User: The target is a PadR family transcriptional regulator from Pseudomonadota.

Target sequence: MDYSVDADMSPPLIECLGGVETVGDALSLIAACGEHDTDRVLLQASALPPSFFELSTGFAGEFIQKLVNYRLRVAGVFPPDRAYPERFREYLLEARRGPQFRAFVQRPDALVWLGSV

Starting nanobody, numbered sequentially: QVQLVESGGGSVQPGESLRLSCQASGRDSDLNAMAWYRQAPGKQRELVARILRDGTAKYGDSAWGRFTISRDNTRNTVYLQMTSLNVEDTAVYYCNGDRFTGSFFFGLEEYWGRGTQVTVSS

Co-folded model of the target and the binder:
Amino acid sequence: MDYSVDADMSPPLIECLGGVETVGDALSLIAACGEHDTDRVLLQASALPPSFFELSTGFAGEFIQKLVNYRLRVAGVFPPDRAYPERFREYLLEARRGPQFRAFVQRPDALVWLGSV
Amino acid sequence: QVQLVESGGGSVQPGESLRLSCQASGRDSDLNAMAWYRQAPGKQRELVARILRDGTAKYGDSAWGRFTISRDNTRNTVYLQMTSLNVEDTAVYYCNGDRFTGSFFFGLEEYWGRGTQVTVSS
């Protein structure tokens, strides 16, 4: 599990950079949040396995649900110039809102949301 | 539960036009995507056209250049304008739709209409 900590943010930010292979790897992010006294997580698209982007596998739903069950606020950053499965691109049109998980196309917008109260 | 009801099918001569309609009704009938599929006797069901809530459309090979899909989101209705019809367009045309579900929209529910017959014969 590859993540970085931005301790200058309030609350601190855990940014997942890589090493997600299974749904259970969500526990590593949960542990990192506990260690750094934060509930704010950013997921880079490059850190997520192909099964995350194939919605029919159920991976994305289970992975995000596990993080949210531990009361985390989670942003995903999915740049528009990267190739995604067609159904995932459709999902991104719908998934721009929510109190606990949101999809973004640009990292600065995700940081604004993760930093808000 | 969403119900899809097609209308506008019928018999026409080659070269003529038809407009199919499909209305979604019921709880949560504001669908993400709506589509038309068709199935001719002895053939597999194939995509004719698909349209997203924002109007972005995709066409199957058989429909390209001759058919136009559109939707009216205020009426939860999708249309298929078919022009230059030929005998090979004879099929049952099915309305299809889907929605993303759940708190994080990762779930998917899909719905089908009963179909409407289009017959092109001289």

All structures and binding effects here are computational predictions, not experimental measurements.

The first step combines Asn32Met in the nanobody's CDR1, Arg53Met in CDR2 and Phe106Val in CDR3. Asn32 grazes target Glu90 and Glu94, Arg53 forms a salt bridge with Glu94, and Phe106 nestles among target Leu55, Ala60, Gly61, Ile64, Tyr91 and Phe101. Would this variant be preferred over the starting design?

Expert: No, the starting design is predicted to bind far better and remains the current lead. The variant has no reliable pose. Losing a salt bridge and shrinking a hydrophobic anchor could both hurt, but the effects cannot be separated.

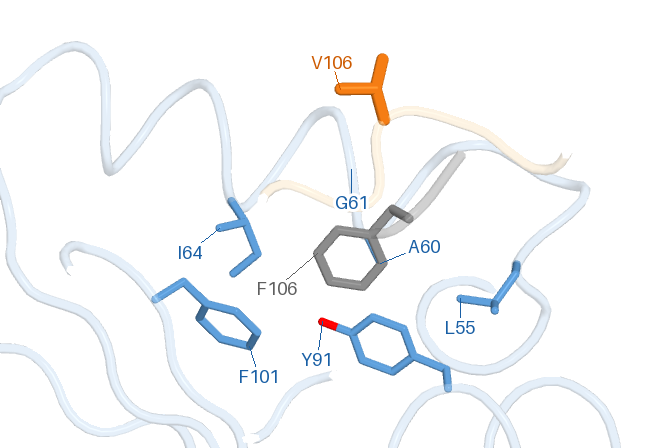
Phe106Val is overlaid on the earlier pose, with the old side chain gray, the new one orange, and target residues including Leu55, Ile64 and Tyr91 blue. Only one of the repeated predictions is pictured each time, with dashes for its possible hydrogen bonds; the description keeps to bonds found in a majority of the models.

User: Ser103 in CDR3 has no steady contact with the target. Does Ser103Pro weaken binding?

Expert: No, it greatly strengthens predicted binding and joins the current lead. Pro103 only brushes target Gln65, but binder Phe100 gains packing against target Leu55, and binder Phe105 against target Arg96. Binder Arg53 also comes near the like-charged Arg96. Proline restricts the backbone, so it may hold the loop in a shape that seats its neighbours better.

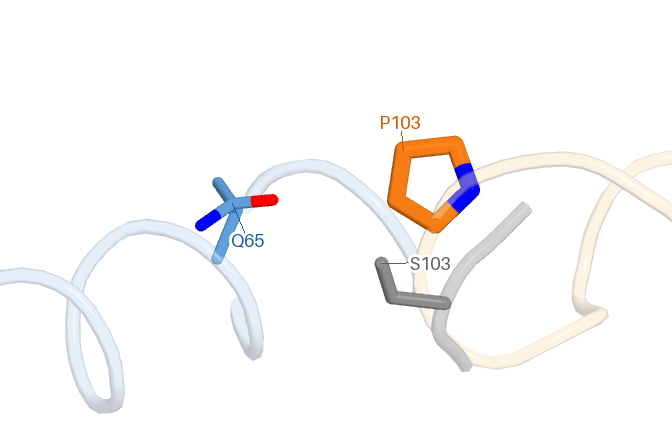
Ser103Pro is shown beside target Gln65.

User: Binder Phe106 occupies the pocket around target Leu55, Ile64 and Tyr91. How would you describe the impact of Phe106Arg?

Expert: Strongly negative, by prediction, so the current lead stays. No dependable pose emerges, probably because burying a charge among largely nonpolar residues is costly.

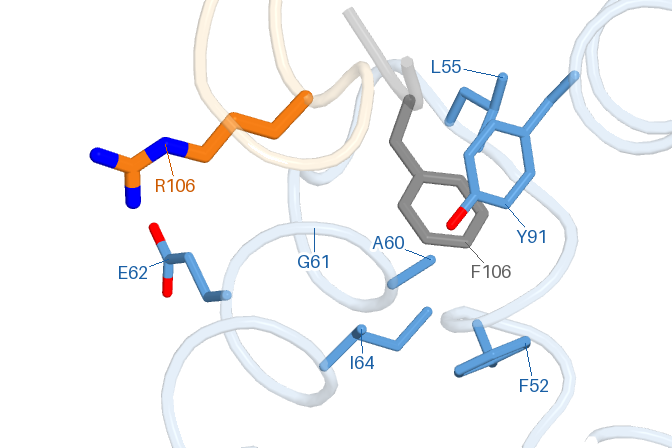
Phe106Arg is shown with target Leu55, Glu62, Ile64 and Tyr91.

User: In that same pocket, would Phe106Leu be preferred over the current lead?

Expert: Yes, it is predicted to bind better and is carried forward. Leu106 touches the same six target residues as the ring did. Binder Arg50, Pro103 and Leu108 gain packing against target Arg87, Gly61 and Leu55, respectively, and binder Arg53 is no longer close to target Arg96. The smaller hydrophobic side chain may let the surrounding interface settle closer.

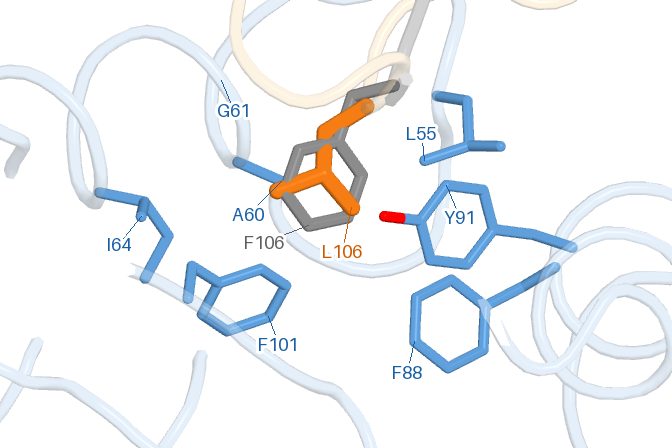
Phe106Leu is shown among target Leu55, Ile64, Tyr91 and Phe101.

User: Next come Lys58Phe, Phe100Tyr and Leu106Phe. Lys58 in CDR2 forms a salt bridge with target Glu86, Phe100 in CDR3 lies against target Leu55, Glu90, Tyr91 and Glu94, and Leu106 fills the pocket. Does this combination weaken binding?

Expert: Yes, predicted binding falls sharply, and the current lead stands. Phe58 loses the salt bridge and only skims target Glu90, Tyr100 loses its Glu90 contact, and Phe106 adds target Phe88 to its neighbours. Undoing the previous step plausibly contributes, though each mutation's share is unknown.

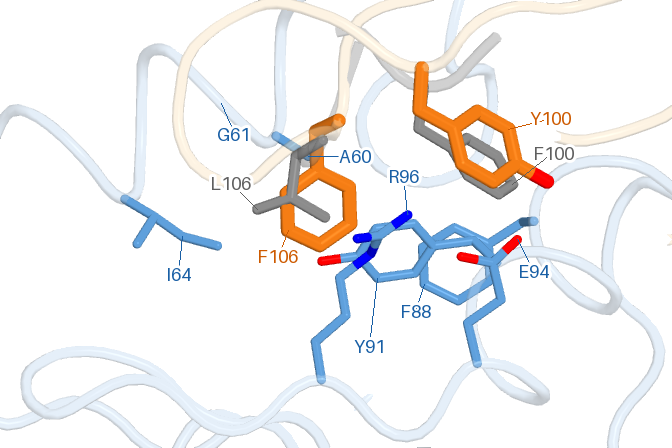
Leu106Phe and Phe100Tyr are shown with target Ile64, Phe88, Tyr91 and Glu94.

User: Asp98 in CDR3 makes a salt bridge with target Arg87 but sits near the like-charged Glu90. What is the impact of Asp98Gly?

Expert: Negative, most likely, according to the predictions, so Asp98 stays. Gly98 hardly reaches Arg87. Binder Asn32 and Asn96 gain hydrogen bonds to target Glu94 and Arg87, respectively, but binder Arg50, Phe100 and Leu106 each lose some packing. The salt bridge seems worth the nearby repulsion, and glycine may also loosen the loop.

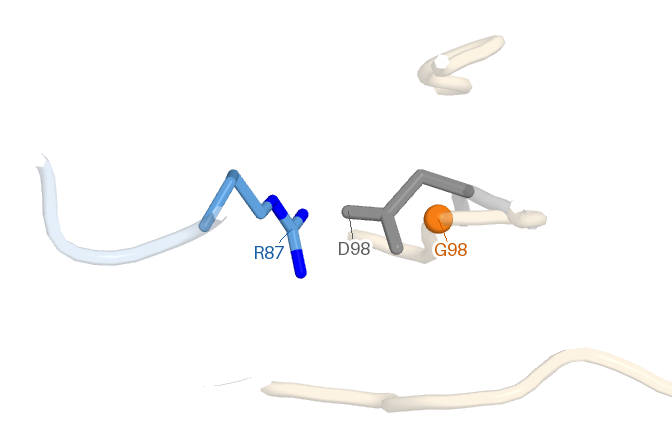
Asp98Gly is shown beside target Arg87.

User: Asp28 and Ala33 in CDR1 make no steady target contact, while Phe105 in CDR3 rests on target Arg96. Would a variant with Asp28Ile, Ala33Gly and Phe105Gly be preferred?

Expert: Yes, it is expected to bind better, and all three mutations enter the current lead. Ile28 and Gly33 still make no steady contact, and Gly105 only grazes target Tyr91 and Arg96. The contacts do not explain the gain, and no single mutation can take the credit.

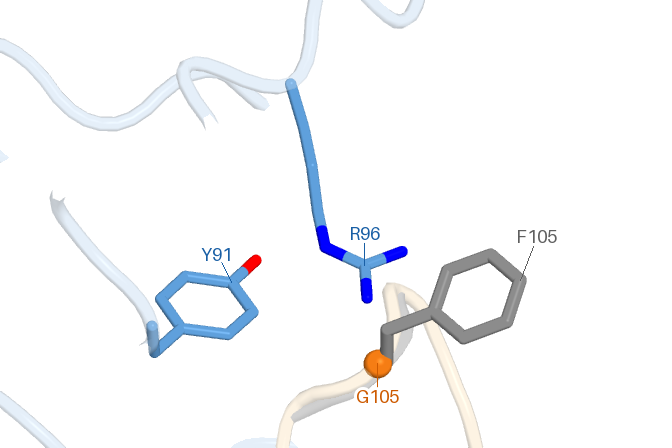
Phe105Gly is shown with target Tyr91 and Arg96.

User: Leu108 in CDR3 lies against target Leu55, Ser56 and Arg87. Does Leu108Ile weaken binding?

Expert: No, predicted binding looks unaffected, and the current lead keeps leucine. Ile108 retains the Leu55 and Ser56 contacts but loses Arg87, suggesting that a similar hydrophobic side chain supplies the packing that matters.

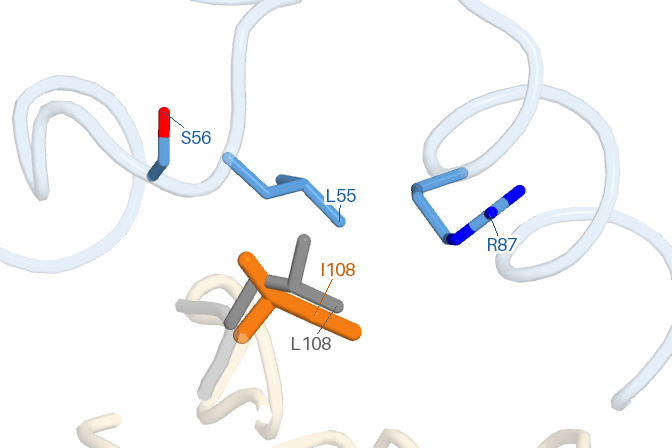
Leu108Ile is shown with target Leu55, Ser56 and Arg87.

User: In CDR3, Phe104 covers target Ile64, Gln65, Val68 and Phe101, and its backbone hydrogen-bonds to target Tyr91. Binder Leu106 fills the pocket, and Gly107 brushes target Leu55. How would you describe the impact of Phe104Gly, Leu106Gly and Gly107Asn together?

Expert: Strongly negative in the predictions, so none is kept. Gly104 retains the backbone bond, Gly106 makes a backbone-to-backbone hydrogen bond with target Gly61, and Asn107 skims target Gly58, Gly61 and Glu62. Binder Pro103 shifts from target Gly61 to Val68, and binder Glu110 pairs with target Arg87. These contacts probably cannot replace two large hydrophobic side chains.

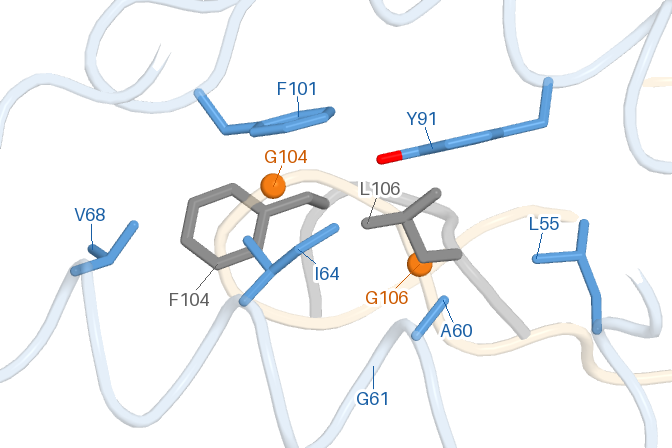
Leu106Gly and Phe104Gly are shown with target Leu55, Ile64, Val68 and Tyr91.

User: Binder Arg53 forms a salt bridge with target Glu94. Would Arg53Ser be preferred over the current lead?

Expert: No; neither is predicted to bind better, so Arg53 stays. Ser53 has no steady target contact. The bridge may add little overall, as often happens when water can solvate both charges instead.

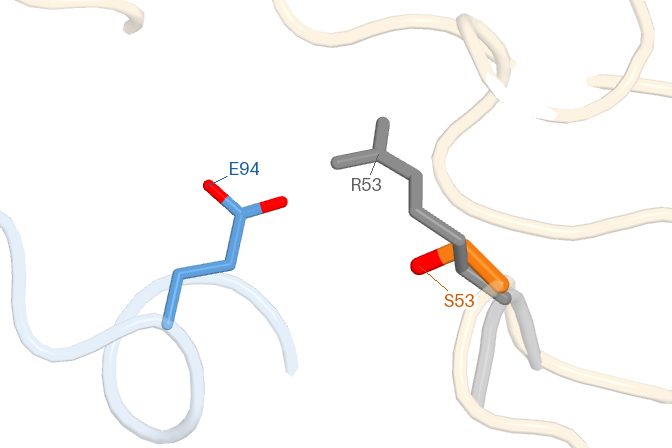
Arg53Ser is shown beside target Glu94.

User: Binder Lys58 pairs with target Glu86. Does Lys58Pro weaken binding?

Expert: No, computed binding is about the same, and the current lead is unchanged. Pro58 makes no lasting contact, and binder Phe100 loses its packing against target Glu94. This salt bridge also appears dispensable, so its loss alone is unlikely to explain the earlier result involving Lys58Phe.

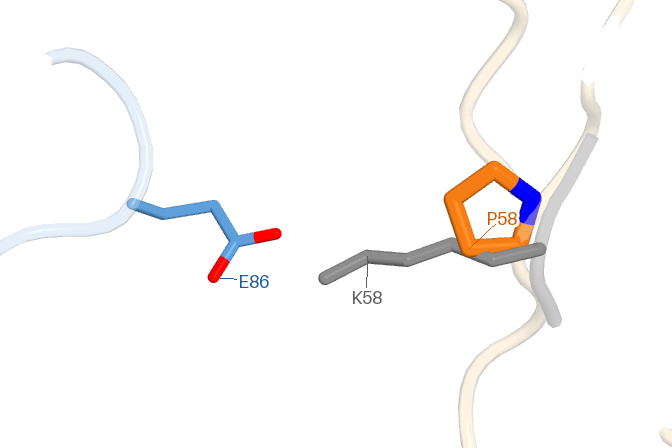
Lys58Pro is shown beside target Glu86.

User: Arg50 in CDR2 forms a salt bridge with target Glu90 and lies against target Arg87 despite their like charges. What is the impact of Arg50Gln?

Expert: The predicted impact is strongly negative, so Arg50 stays. Gln50 only grazes target Glu86 and Arg87, and binder Asn32 loses a hydrogen bond to target Glu90. Binder Asp98 and Phe100 gain packing against Arg87, and Asp98 is no longer near Glu90, but this apparently cannot compensate. The Glu90 charge pair likely anchors this side of the interface.

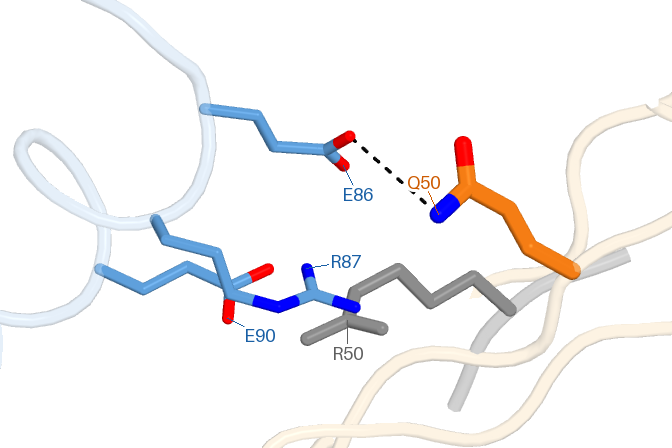
Arg50Gln is shown with target Glu86, Arg87 and Glu90.

User: Binder Gly105 lightly touches target Tyr91 and Arg96. Would Gly105Arg be preferred?

Expert: No; the two are predicted to bind about equally, and glycine stays. Arg105 lies against target Arg96, while binder Phe100 loses contact with target Glu94. The added packing may be offset by repulsion between the arginines.

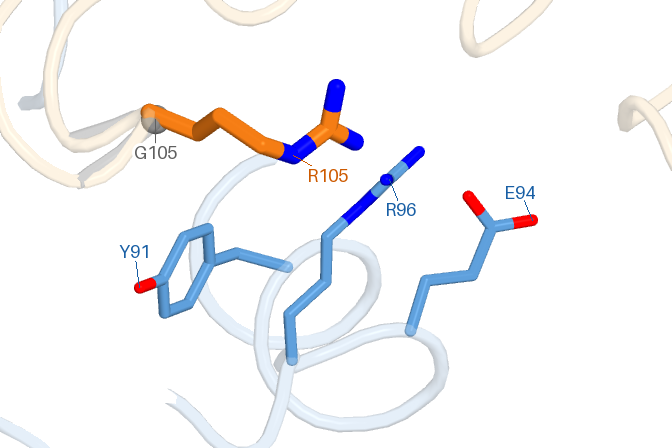
Gly105Arg is shown with target Tyr91, Glu94 and Arg96.

User: Binder Phe100 contacts target Leu55, Glu90, Tyr91 and Glu94. Does Phe100Gln weaken binding?

Expert: Yes, it is predicted to, so Phe100 remains. Gln100 keeps only the Tyr91 packing and adds a hydrogen bond to target Arg96. Binder Glu110 gains a salt bridge with target Arg87, while binder Leu106 loses target Leu55. The broad ring probably covers this surface better than a flexible polar side chain.

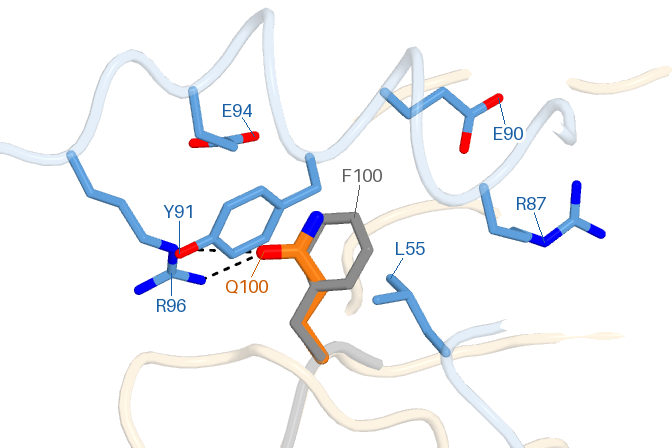
Phe100Gln is shown with target Leu55, Glu90, Tyr91, Glu94 and Arg96.

User: Leu52 in CDR2 rests against target Glu90, binder Gly105 skims target Tyr91 and Arg96, and binder Leu106 sits in the pocket. How would you describe the impact of Leu52Asp, Gly105Pro and Leu106Phe?

Expert: Strongly negative, as modelled, and the current lead holds. The variant cannot be placed reliably. Asp52 might repel Glu90, Pro105 might distort the loop, and Phe106 reverses a favorable mutation, but this step isolates none of them.

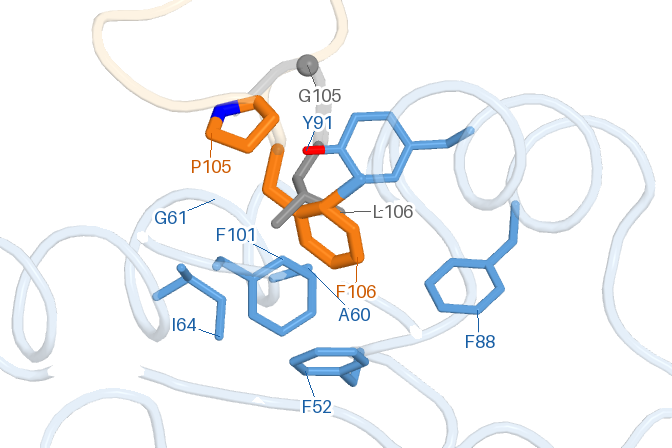
Leu106Phe and Gly105Pro are shown with target Ile64, Phe88, Tyr91 and Phe101.

User: Binder Leu108 touches target Leu55, Ser56 and Arg87. Would Leu108Lys be preferred?

Expert: No, the current lead is predicted to bind better and is retained. Lys108 keeps those contacts and adds a backbone hydrogen bond with target Leu55, while binder Lys58 gains a salt bridge with target Glu90. However, the new positive charge sits near Arg87, and that repulsion probably outweighs the gains.

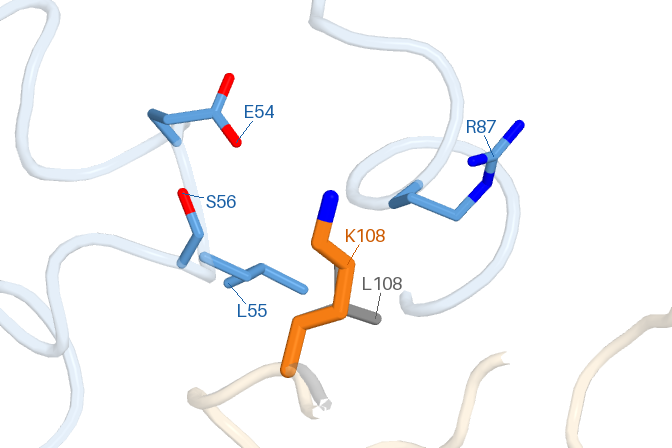
Leu108Lys is shown with target Glu54, Leu55, Ser56 and Arg87.

User: Now take Lys58Asn, Gly105Asn and Leu108Tyr. Lys58 pairs with target Glu86, Gly105 brushes target Tyr91 and Arg96, and Leu108 meets target Leu55, Ser56 and Arg87. Do these mutations weaken binding?

Expert: Yes, modelled binding is weaker, so none is carried forward. Asn58 loses the salt bridge, Asn105 stays marginal, and Tyr108 keeps its neighbours while hydrogen-bonding to Arg87. Binder Phe100 loses target Glu94. Since positions 58 and 105 tolerate other mutations, the bulkier tyrosine is a plausible but unproven cause.

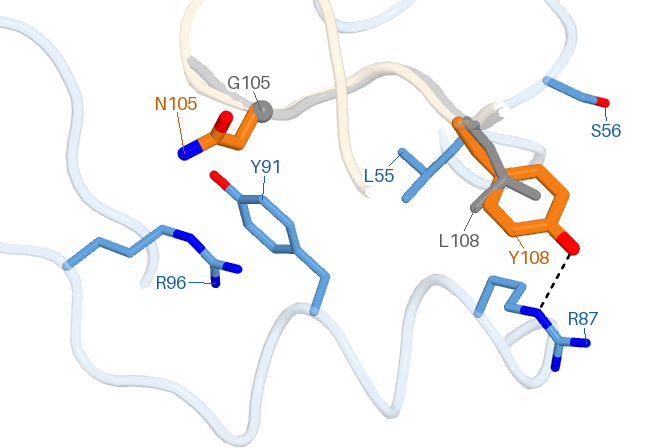
Leu108Tyr and Gly105Asn are shown with target Leu55, Ser56, Arg87, Tyr91 and Arg96.

User: Binder Arg50 bridges to target Glu90 and leans on target Arg87. What is the impact of Arg50Leu?

Expert: Strongly negative, the predictions indicate, so arginine stays. No trustworthy pose is found. Like glutamine, leucine is shorter and uncharged, which suggests that this position needs to reach Glu90 with a positive charge.

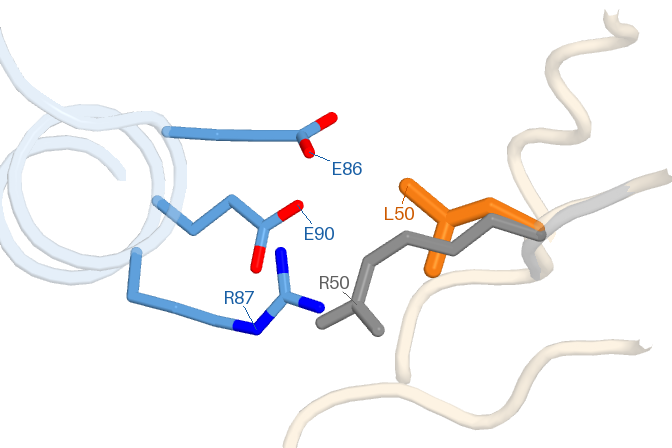
Arg50Leu is overlaid on the earlier pose beside target Glu86, Arg87 and Glu90.

User: Binder Leu52 contacts target Glu90, Leu106 fills the pocket, and Leu108 meets target Leu55, Ser56 and Arg87. Would a variant with Leu52Phe, Leu106Pro and Leu108Ala be preferred?

Expert: No, the current lead is expected to bind far better and stays. The variant has no convincing placement. Proline may bend the loop out of the pocket, alanine offers less packing surface, and phenylalanine may crowd Glu90, though their separate effects are unknown.

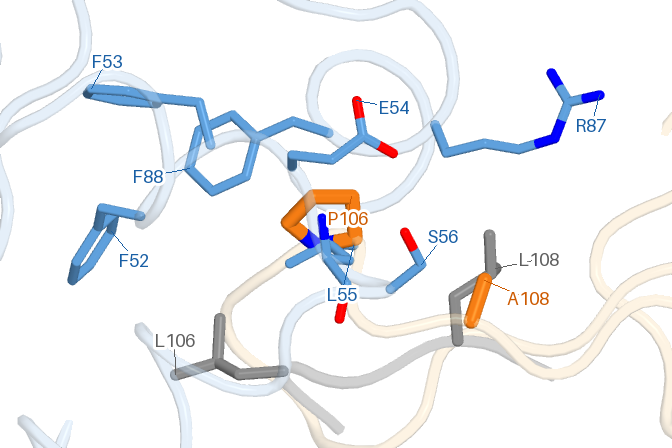
Leu106Pro and Leu108Ala are overlaid on the earlier pose near target Leu55, Ser56, Arg87 and Phe88.

User: Which design is best overall, and what does this target want from a binder?

Expert: The best design carries Asp28Ile, Ala33Gly, Ser103Pro, Phe105Gly and Phe106Leu. It is predicted to bind far better than the starting nanobody, with a confidently modelled interface.

Its sequence is: QVQLVESGGGSVQPGESLRLSCQASGRISDLNGMAWYRQAPGKQRELVARILRDGTAKYGDSAWGRFTISRDNTRNTVYLQMTSLNVEDTAVYYCNGDRFTGPFGLGLEEYWGRGTQVTVSS

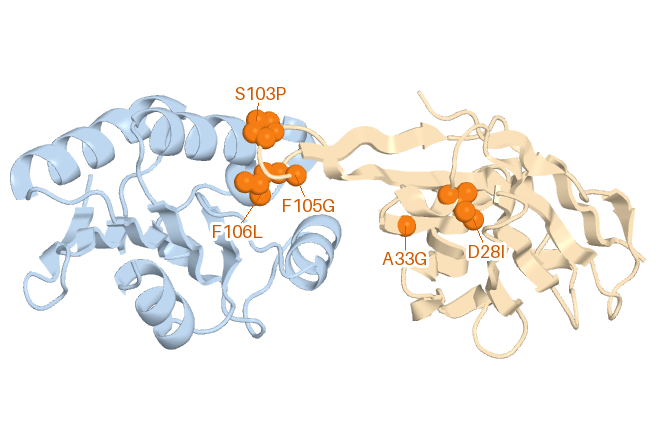
The whole complex shows the target in pale blue and the binder in pale orange, with side chains that differ from the start as orange spheres.

The predictions favor a hydrophobic CDR3 supported by specific charge pairs. Binder position 106 does best with leucine in the pocket formed by target Leu55, Ala60, Gly61, Ile64, Tyr91 and Phe101. Around it, they favor proline at 103, probably for loop shape, phenylalanine at 100 against target Tyr91, and leucine or isoleucine at 108 against target Leu55 and Ser56. Binder Phe104 covers target Ile64 and Val68, although its contribution is never isolated.

Among the salt bridges, binder Arg50 with target Glu90 appears most important, followed by binder Asp98 with target Arg87. Those from binder positions 53 and 58 look individually dispensable, and position 105 accepts glycine or arginine. The predictions argue against positive charge at 106 or 108, glutamine at 100, stripping the side chains from 104 and 106 together, and removing the charge at 50 or 98.